The target is the transcriptional activator LysR from Pseudomonadota.

Target sequence (residues cited without a prefix): MKLRHLEIFYAVMTCGSLSRAAEALNISQPAASKALKSAEMRLGFTLFQRVRGKLLPTSEAITLFEKAQSIYQDLDNLRLLADNLARDPRAKITLGWSAKPGG

Starting antibody Fv (heavy chain H:, light chain L:, each numbered sequentially): VH: EVQLVQSGAEVKKPGESLKISCKGSGYSFFGIEIGWVRQMPGKGLEWMGMIFPFISKTYYSEKFKVQVTISADKSISTAYLQWSSLKASDTAMYYCARPGDPYTIYLGYWGQGTLVTVSS VL: DIVMTQTPLSLSVTPGQPASISCRSSQSLLNSDGNTVLHWYLQKPGQSPQLLIYEVSNRASGVPDRFSGSGSGTDFTLKISRVEAEDVGVYYCMQTLTLISTFGQGTKVEIK

The predicted pose of the binder on its target:
Amino acid sequence: MKLRHLEIFYAVMTCGSLSRAAEALNISQPAASKALKSAEMRLGFTLFQRVRGKLLPTSEAITLFEKAQSIYQDLDNLRLLADNLARDPRAKITLGWSAKPGG
Amino acid sequence: EVQLVQSGAEVKKPGESLKISCKGSGYSFFGIEIGWVRQMPGKGLEWMGMIFPFISKTYYSEKFKVQVTISADKSISTAYLQWSSLKASDTAMYYCARPGDPYTIYLGYWGQGTLVTVSS
Amino acid sequence: DIVMTQTPLSLSVTPGQPASISCRSSQSLLNSDGNTVLHWYLQKPGQSPQLLIYEVSNRASGVPDRFSGSGSGTDFTLKISRVEAEDVGVYYCMQTLTLISTFGQGTKVEIK
């Protein structure tokens, strides 16, 4: 599964609709819908289903979302670690930086 | 289990800066947006804006777009609401809130509120 | 921004009697997913707001069944079948159609 598909799926789950997710990612809603369908085809299961005309996540989508949260947390933590290593005076002085934690 | 704990009450003068905080616990902070809501004394609720930590983006109501800055520090699961120069009209209760369940945008969990008083 | 208009802005209700609050939006709250994204909140005196009803008619966890919501498109109603003393506070409708959300003005409910 491509990271781009995971990003779009994650955005739909957190924004609560295809249109809000597309808006947040600055892409068209048809592009977002196509990407989700492509992700479902590669996964071999559906992420969203229509129930009485309403688009709702499947139980598989809820499970995948929980794992995706952990993955994105770890990616962000890795980015923060790399940034901290670059600023550590004992590791190496590369440039005179004015870095601020959490800022 | 899910908690949003806000920083304490503030008493400020016009022209001063201020940054108030909302710390989330009991969930993965990275994946869930945090919204900010203002309530002026004796008035109703006003949605100010939100931060979406996943994509590091913020969205503001037009009313608040240039009035405040919303930010987050994912390493300590904390969202912030910030003024560069407070006005007396910024006197209000400020709440942070997040969605209840995935794929929903309703504000299901709320912080306890932070009272900001701006007077000369 | 989508305008949300509540009526009445104030209600005084005899305990045990029904109450009804109306909310109108400046545009349909039916999204492209087929969901109508209108929610109701209660703020009791001295407390943070709490979610009562999400997506028109779904009660949040722990909300008594005397609370019900209905409506579609632009017109919505919150009903309390029998008002109790603990129901005192300000009721708000809120929409989440776009990334920019909005609240109604609020309806204050009091016991007389």

Nothing here is measured; every structure and outcome is a prediction.

H:Ile105, in CDR-H3, rests against target residues Cys15, Gly16 and Arg20. Does the H:Ile105Thr variant retain, exceed or fall short of the starting design's binding?

Result: It is predicted to exceed it and becomes the baseline, the design each variant builds on until a better one replaces it. Threonine keeps the Gly16 and Arg20 contacts, and H:Phe30 gains one with Tyr10. A smaller, more polar side chain may sit more comfortably beside the arginine.

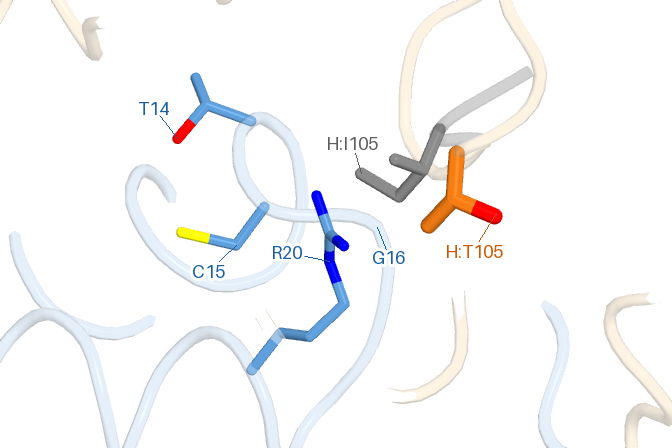
H:Ile105Thr near Cys15, Gly16 and Arg20, with the old side chain gray, the new one orange and target residues blue. In every panel, a dashed line is a polar contact in that particular model; only those that persist from model to model count as bonds in the text.

H:Thr104 grazes Gly16, and L:Ser32 in CDR-L1 hydrogen-bonds to Gln29. Does H:Thr104Tyr + L:Ser32His make a better or a worse binder?

Result: Neither; predicted binding stays comparable. Tyrosine only brushes Gly16 and Leu56, while histidine replaces the Gln29 hydrogen bond with packing, apparently an even trade.

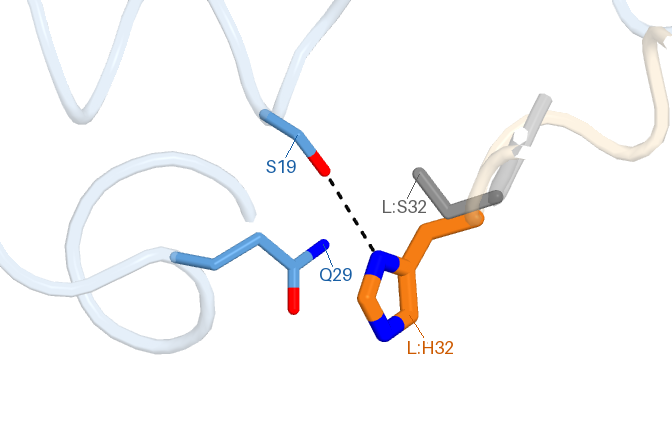
L:Ser32His beside Ser19 and Gln29.

H:Tyr103 in CDR-H3 nestles among Val12, Met13, Gly16, Phe48, Leu55 and Pro57. L:Asp33 in CDR-L1 hydrogen-bonds to the Leu18 backbone and, through its own backbone, to Arg50 and Leu55. What does H:Tyr103Phe + L:Asp33Glu do to binding?

Result: Nothing notable in the model. Phenylalanine fills the same site without the hydroxyl's bond to the Leu55 backbone, suggesting that the ring matters more. Glutamate keeps the Leu18 and Arg50 bonds but loses the one to Leu55.

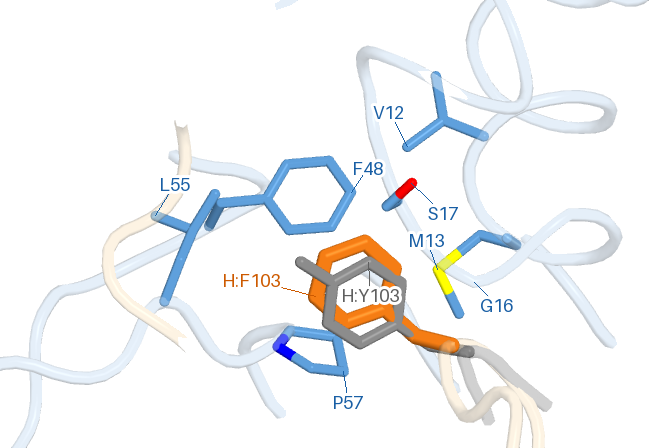
H:Tyr103Phe among Val12, Met13, Phe48, Leu55 and Pro57.

H:Ser28 touches Gln69, and L:Leu99 in CDR-L3 lies along a helix at Arg20, Glu23 and Ala24. What does H:Ser28Arg + L:Leu99Lys do to affinity?

Result: It lowers predicted affinity sharply. No reliable binding arrangement emerges, so new contacts cannot be read. Lysine may be a poor substitute for leucine's nonpolar surface, though the arginine could also contribute.

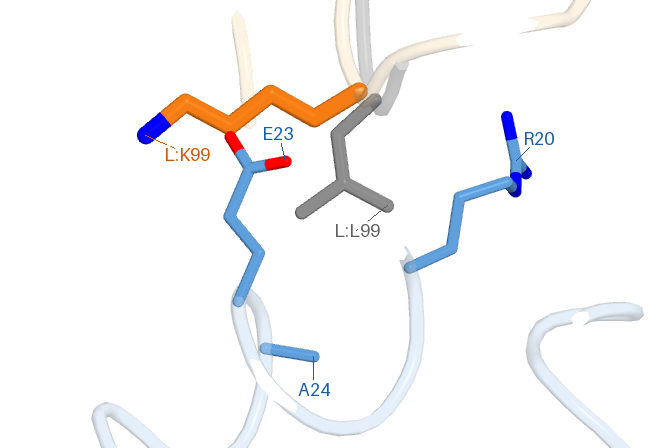
L:Leu99Lys laid onto the earlier design's pose, near Arg20, Glu23 and Ala24.

H:Glu33 in CDR-H1 forms a salt bridge with Arg20, which L:Thr96 just reaches. Does H:Glu33Tyr + L:Thr96Asp retain, exceed or fall short of the baseline's binding?

Result: It is predicted to retain it. Tyrosine and the backbone of L:Asp96 both hydrogen-bond to Arg20, perhaps offsetting the lost salt bridge.

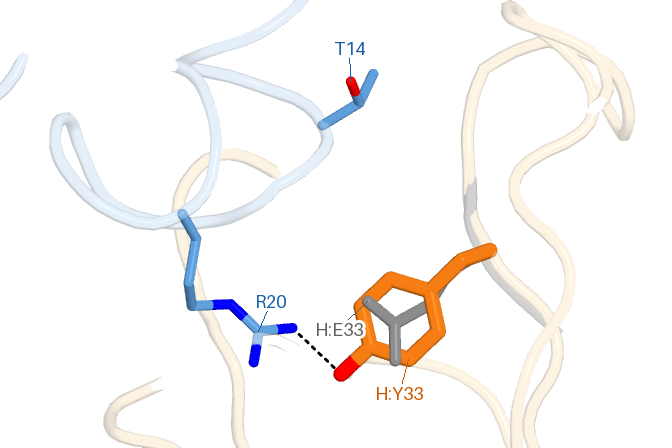
H:Glu33Tyr beside Thr14 and Arg20.

H:Phe54 in CDR-H2 leans on Tyr10, Ala11 and Thr14, while L:Leu97 skims Arg20. Is the binder better or worse with H:Phe54Tyr + L:Leu97Thr?

Result: Neither, by prediction. Tyrosine stays against Tyr10 and hydrogen-bonds to Thr14, which may balance the loss of its Ala11 contact and of H:Phe30's contact with Tyr10. The threonine remains peripheral.

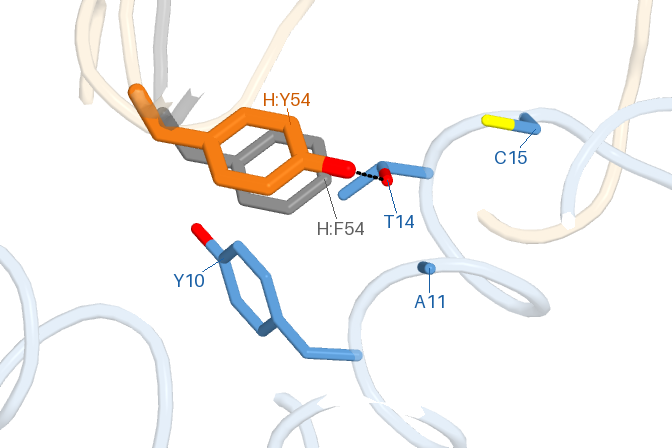
H:Phe54Tyr near Tyr10, Ala11 and Thr14.

H:Tyr59 in CDR-H2 lightly touches Glu23 and Ala24, and L:Asp33 bonds to the Leu18 backbone. What does H:Tyr59His + L:Asp33Phe do to binding?

Result: It greatly weakens modelled binding. Histidine sits much as tyrosine does. Phenylalanine spreads onto Val12, Gly16 and Phe48 but forfeits the Leu18 and Arg50 hydrogen bonds. Leu18 lies at the start of a helix, where exposed backbone amides favor a carboxylate, and nonpolar contact probably cannot compensate.

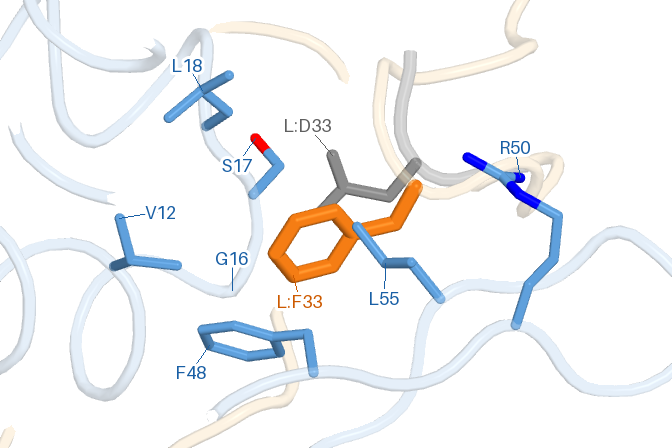
L:Asp33Phe among Val12, Leu18, Phe48, Arg50 and Leu55.

L:Asp33 also rests against Ser17 and Leu55, while the L:Thr98 backbone bonds to Arg20. What does L:Asp33Tyr + L:Thr98Ser do to affinity?

Result: Predicted affinity drops steeply, and the binder cannot be placed with confidence. Serine could in principle keep a backbone bond, so the likelier cause is another bulky ring replacing the aspartate.

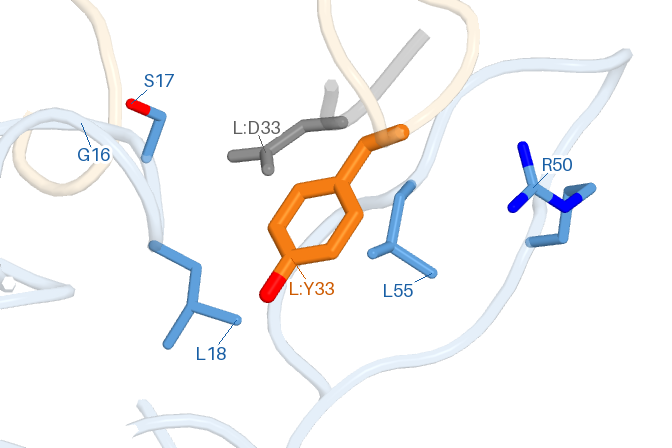
L:Asp33Tyr near Ser17, Leu18, Arg50 and Leu55.

In CDR-L3, L:Thr96 grazes Arg20 and L:Leu99 covers Arg20, Glu23 and Ala24. Does L:Thr96Tyr + L:Leu99Phe match, exceed or fall short of the baseline's binding?

Result: It is predicted to fall far short, with no dependable structure for the complex. The rings may crowd the helix around Arg20, but their effects cannot be separated.

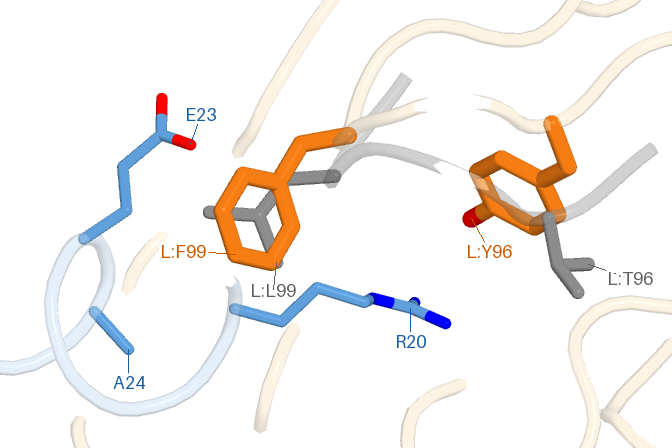
L:Thr96Tyr + L:Leu99Phe beside Arg20, Glu23 and Ala24.

H:Ser28 meets Gln69, and H:Tyr103 fills the largely nonpolar site around Val12, Phe48 and Leu55. Does H:Ser28Thr + H:Tyr103Gln give a better or a worse binder?

Result: A far worse one, by prediction. Threonine keeps the Gln69 contact. Glutamine preserves the hydrogen bonds to the Met13 and Leu55 backbones but loses packing against Val12 and Leu55, suggesting that those bonds cannot stand in for the ring.

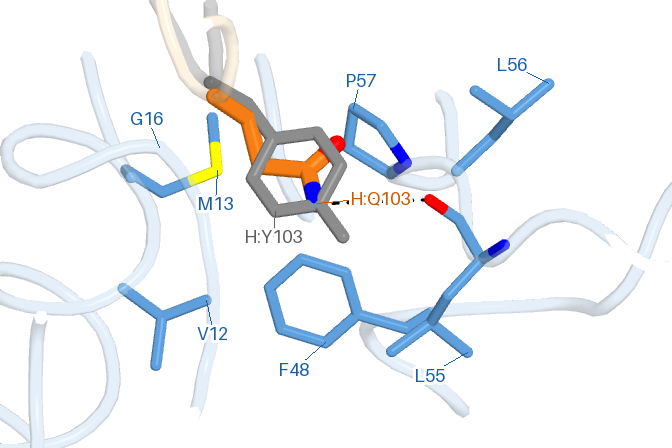
H:Tyr103Gln among Val12, Met13, Phe48, Leu55 and Pro57.

H:Glu33 pairs with Arg20, and H:Tyr103 bonds backbone to backbone with Met13 as its ring fills the neighboring site. What does H:Glu33Trp + H:Tyr103Asn do to binding?

Result: It weakens predicted binding. Tryptophan exchanges the salt bridge for a bond to the Thr14 backbone, and asparagine contacts only Met13 and Pro57. The underfilled site is a plausible cause.

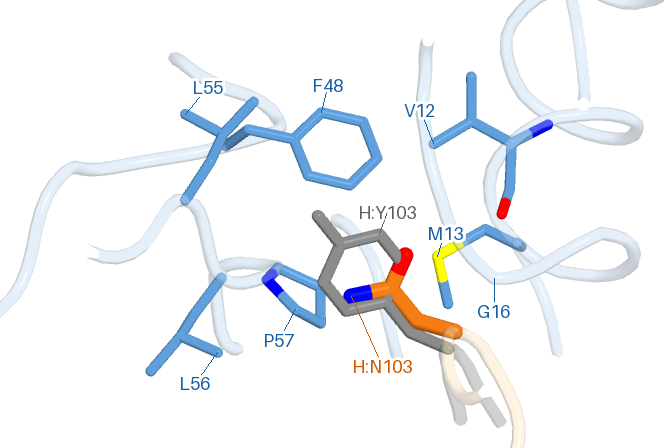
H:Tyr103Asn near Met13, Phe48, Leu55 and Pro57.

H:Phe30 in CDR-H1 lies across Tyr10, Tyr72, Gln73 and Asp76. What does H:Phe30Thr do to affinity?

Result: Nothing meaningful; computed affinity holds steady. Threonine merely brushes Tyr10 and Asp76, so this ring seems to contribute little despite its broad contact.

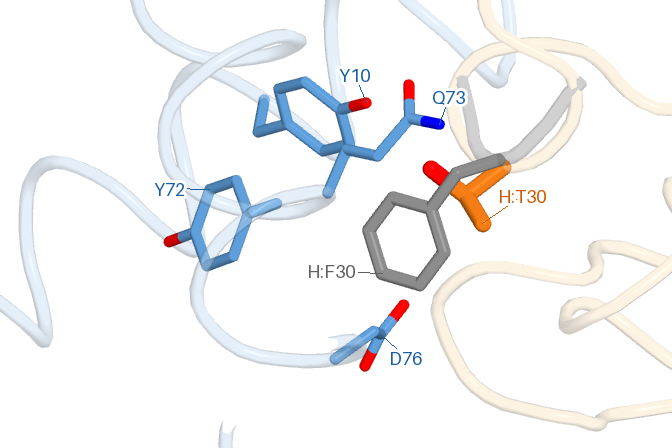
H:Phe30Thr near Tyr10, Tyr72, Gln73 and Asp76.

L:Leu99 sits against Arg20, Glu23 and Ala24. Does L:Leu99Gly retain, exceed or fall short of the baseline's binding?

Result: It falls far short in the prediction, which finds no trustworthy placement. This lone mutation shows that the position matters, probably because glycine removes the packing surface and loosens the loop.

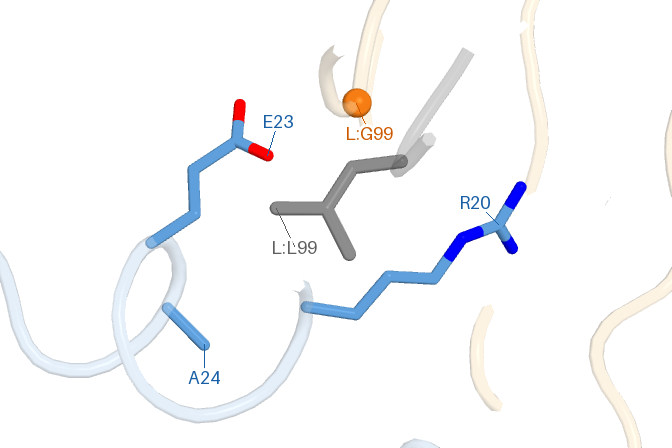
L:Leu99Gly beside Arg20, Glu23 and Ala24.

H:Ile32 in CDR-H1 has no persistent target contact, and H:Tyr59 skims Glu23 and Ala24. Is the binder better or worse with H:Ile32Phe + H:Tyr59Pro?

Result: Better, by prediction, and this becomes the baseline. Phenylalanine just reaches Thr14, and proline makes no lasting contact. Nearby, H:Phe52 gains packing against Thr14, H:Ile55 against Ala11 and H:Lys57 against Ala24, while H:Lys57 and H:Tyr103 lose their bonds to the Ala24 and Leu55 backbones. The benefit may be indirect, through resettled loops.

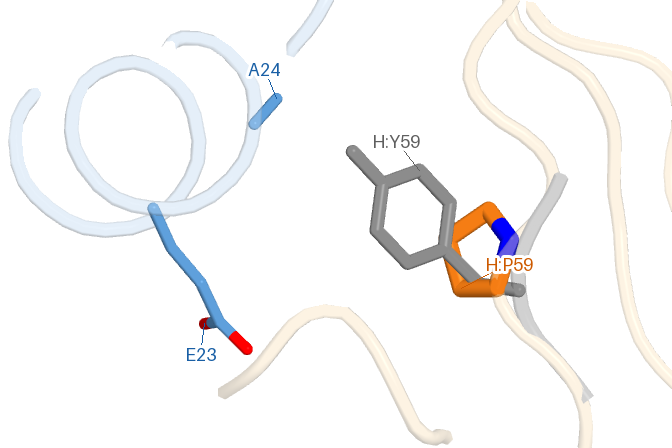
H:Tyr59Pro near Glu23 and Ala24.

H:Phe30 now rests on Tyr72, Gln73 and Asp76, while H:Pro59 has no stable partner on the target. What does H:Phe30Asn + H:Pro59Tyr do to binding?

Result: It strengthens predicted binding, and both mutations enter the baseline. Asparagine sits against Tyr10 and hydrogen-bonds to it. The restored tyrosine grazes Glu23 and Ala24, and H:Lys57 regains its Ala24 bond, though H:Ser28 loses one to Gln69. The added bonds may explain the gain, but neither mutation is tested alone.

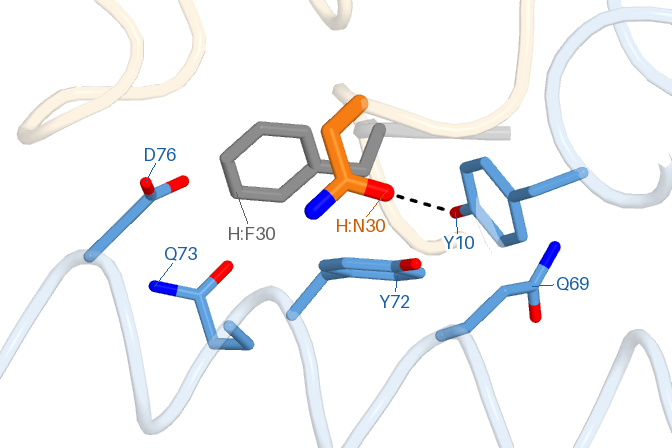
H:Phe30Asn near Tyr10, Tyr72, Gln73 and Asp76.

The H:Gly31 backbone bonds to Thr14, and L:Ser32 bonds to Gln29. What does H:Gly31Phe + L:Ser32Lys do to affinity?

Result: It lowers modelled affinity. Phenylalanine adds contacts with Tyr10, Phe65, Gln69 and Tyr72, and lysine trades the Gln29 bond for packing and a backbone bond to Arg50. However, H:Asn30 loses its Tyr10 bond and framework residue H:Lys74 its salt bridge with Asp76. These polar losses may outweigh the added surface.

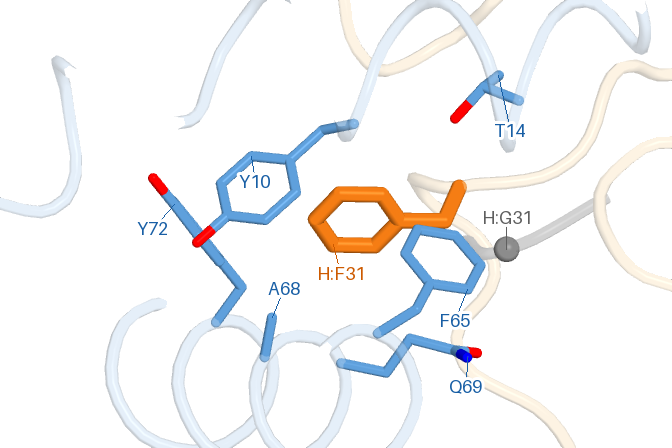
H:Gly31Phe among Tyr10, Thr14, Phe65, Gln69 and Tyr72.

H:Glu33 holds its salt bridge with Arg20, and L:Asn35 in CDR-L1 brushes Lys54. Does H:Glu33Asn + L:Asn35Val retain, exceed or fall short of the baseline's binding?

Result: It is expected to retain it. The salt bridge and H:Gly31's bond to Thr14 disappear, while valine settles against Lys54 and the L:Thr96 backbone bonds to Arg20, possibly in compensation.

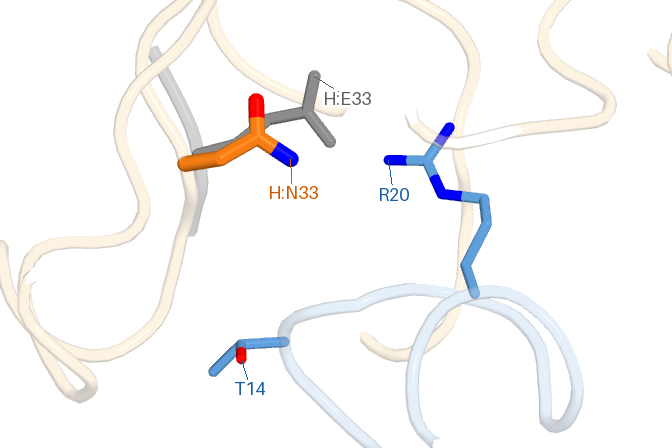
H:Glu33Asn beside Thr14 and Arg20.

H:Lys57 in CDR-H2 hydrogen-bonds to the Ala24 backbone. Does H:Lys57Arg make a better or a worse binder?

Result: Neither; predicted binding stays comparable. Arginine keeps the charge but only skims Ala24 and Asn26, while H:Tyr103 recovers its Leu55 bond. The lysine's bond appears dispensable.

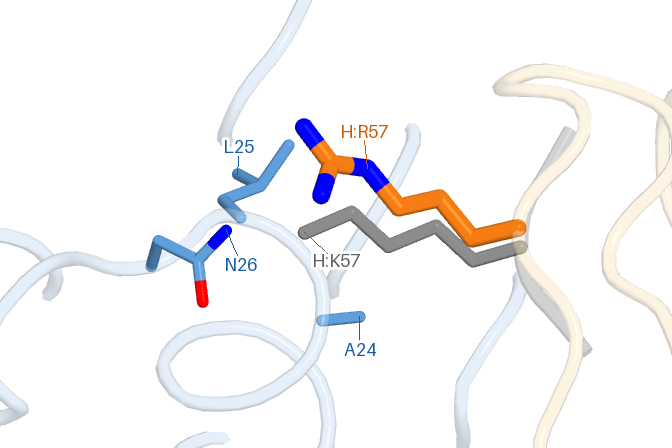
H:Lys57Arg near Ala24, Leu25 and Asn26.

The best design overall carries H:Phe30Asn + H:Ile32Phe + H:Ile105Thr. It is predicted to bind far better than the start, with a confidently modelled interface.

Final sequence: VH: EVQLVQSGAEVKKPGESLKISCKGSGYSFNGFEIGWVRQMPGKGLEWMGMIFPFISKTYYSEKFKVQVTISADKSISTAYLQWSSLKASDTAMYYCARPGDPYTTYLGYWGQGTLVTVSS VL: DIVMTQTPLSLSVTPGQPASISCRSSQSLLNSDGNTVLHWYLQKPGQSPQLLIYEVSNRASGVPDRFSGSGSGTDFTLKISRVEAEDVGVYYCMQTLTLISTFGQGTKVEIK

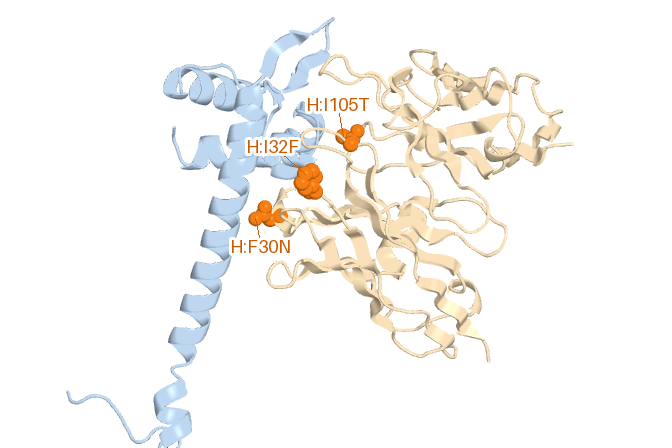
The final complex, with the target pale blue, the binder pale orange and side chains that differ from the start as orange spheres.

The predictions favor a binder anchored by an aromatic ring at H:103 in the site lined by Val12, Met13, Phe48 and Pro57, an acidic side chain at L:33 facing the Leu18 backbone, and leucine at L:99 against Arg20, Glu23 and Ala24. Of these, only L:99 is tested alone. Around the anchors, they favor threonine over isoleucine at H:105 and, on evidence from paired mutations, asparagine at H:30 beside Tyr10 and phenylalanine at H:32. Positions H:33, H:54 and H:57 tolerate some change.

The predictions disfavor variants with amide side chains at H:103, rings at L:33, or glycine, lysine or phenylalanine at L:99. Added bulk that costs existing polar bonds, as seems to happen at H:31, is also best avoided, even when it covers more of the target.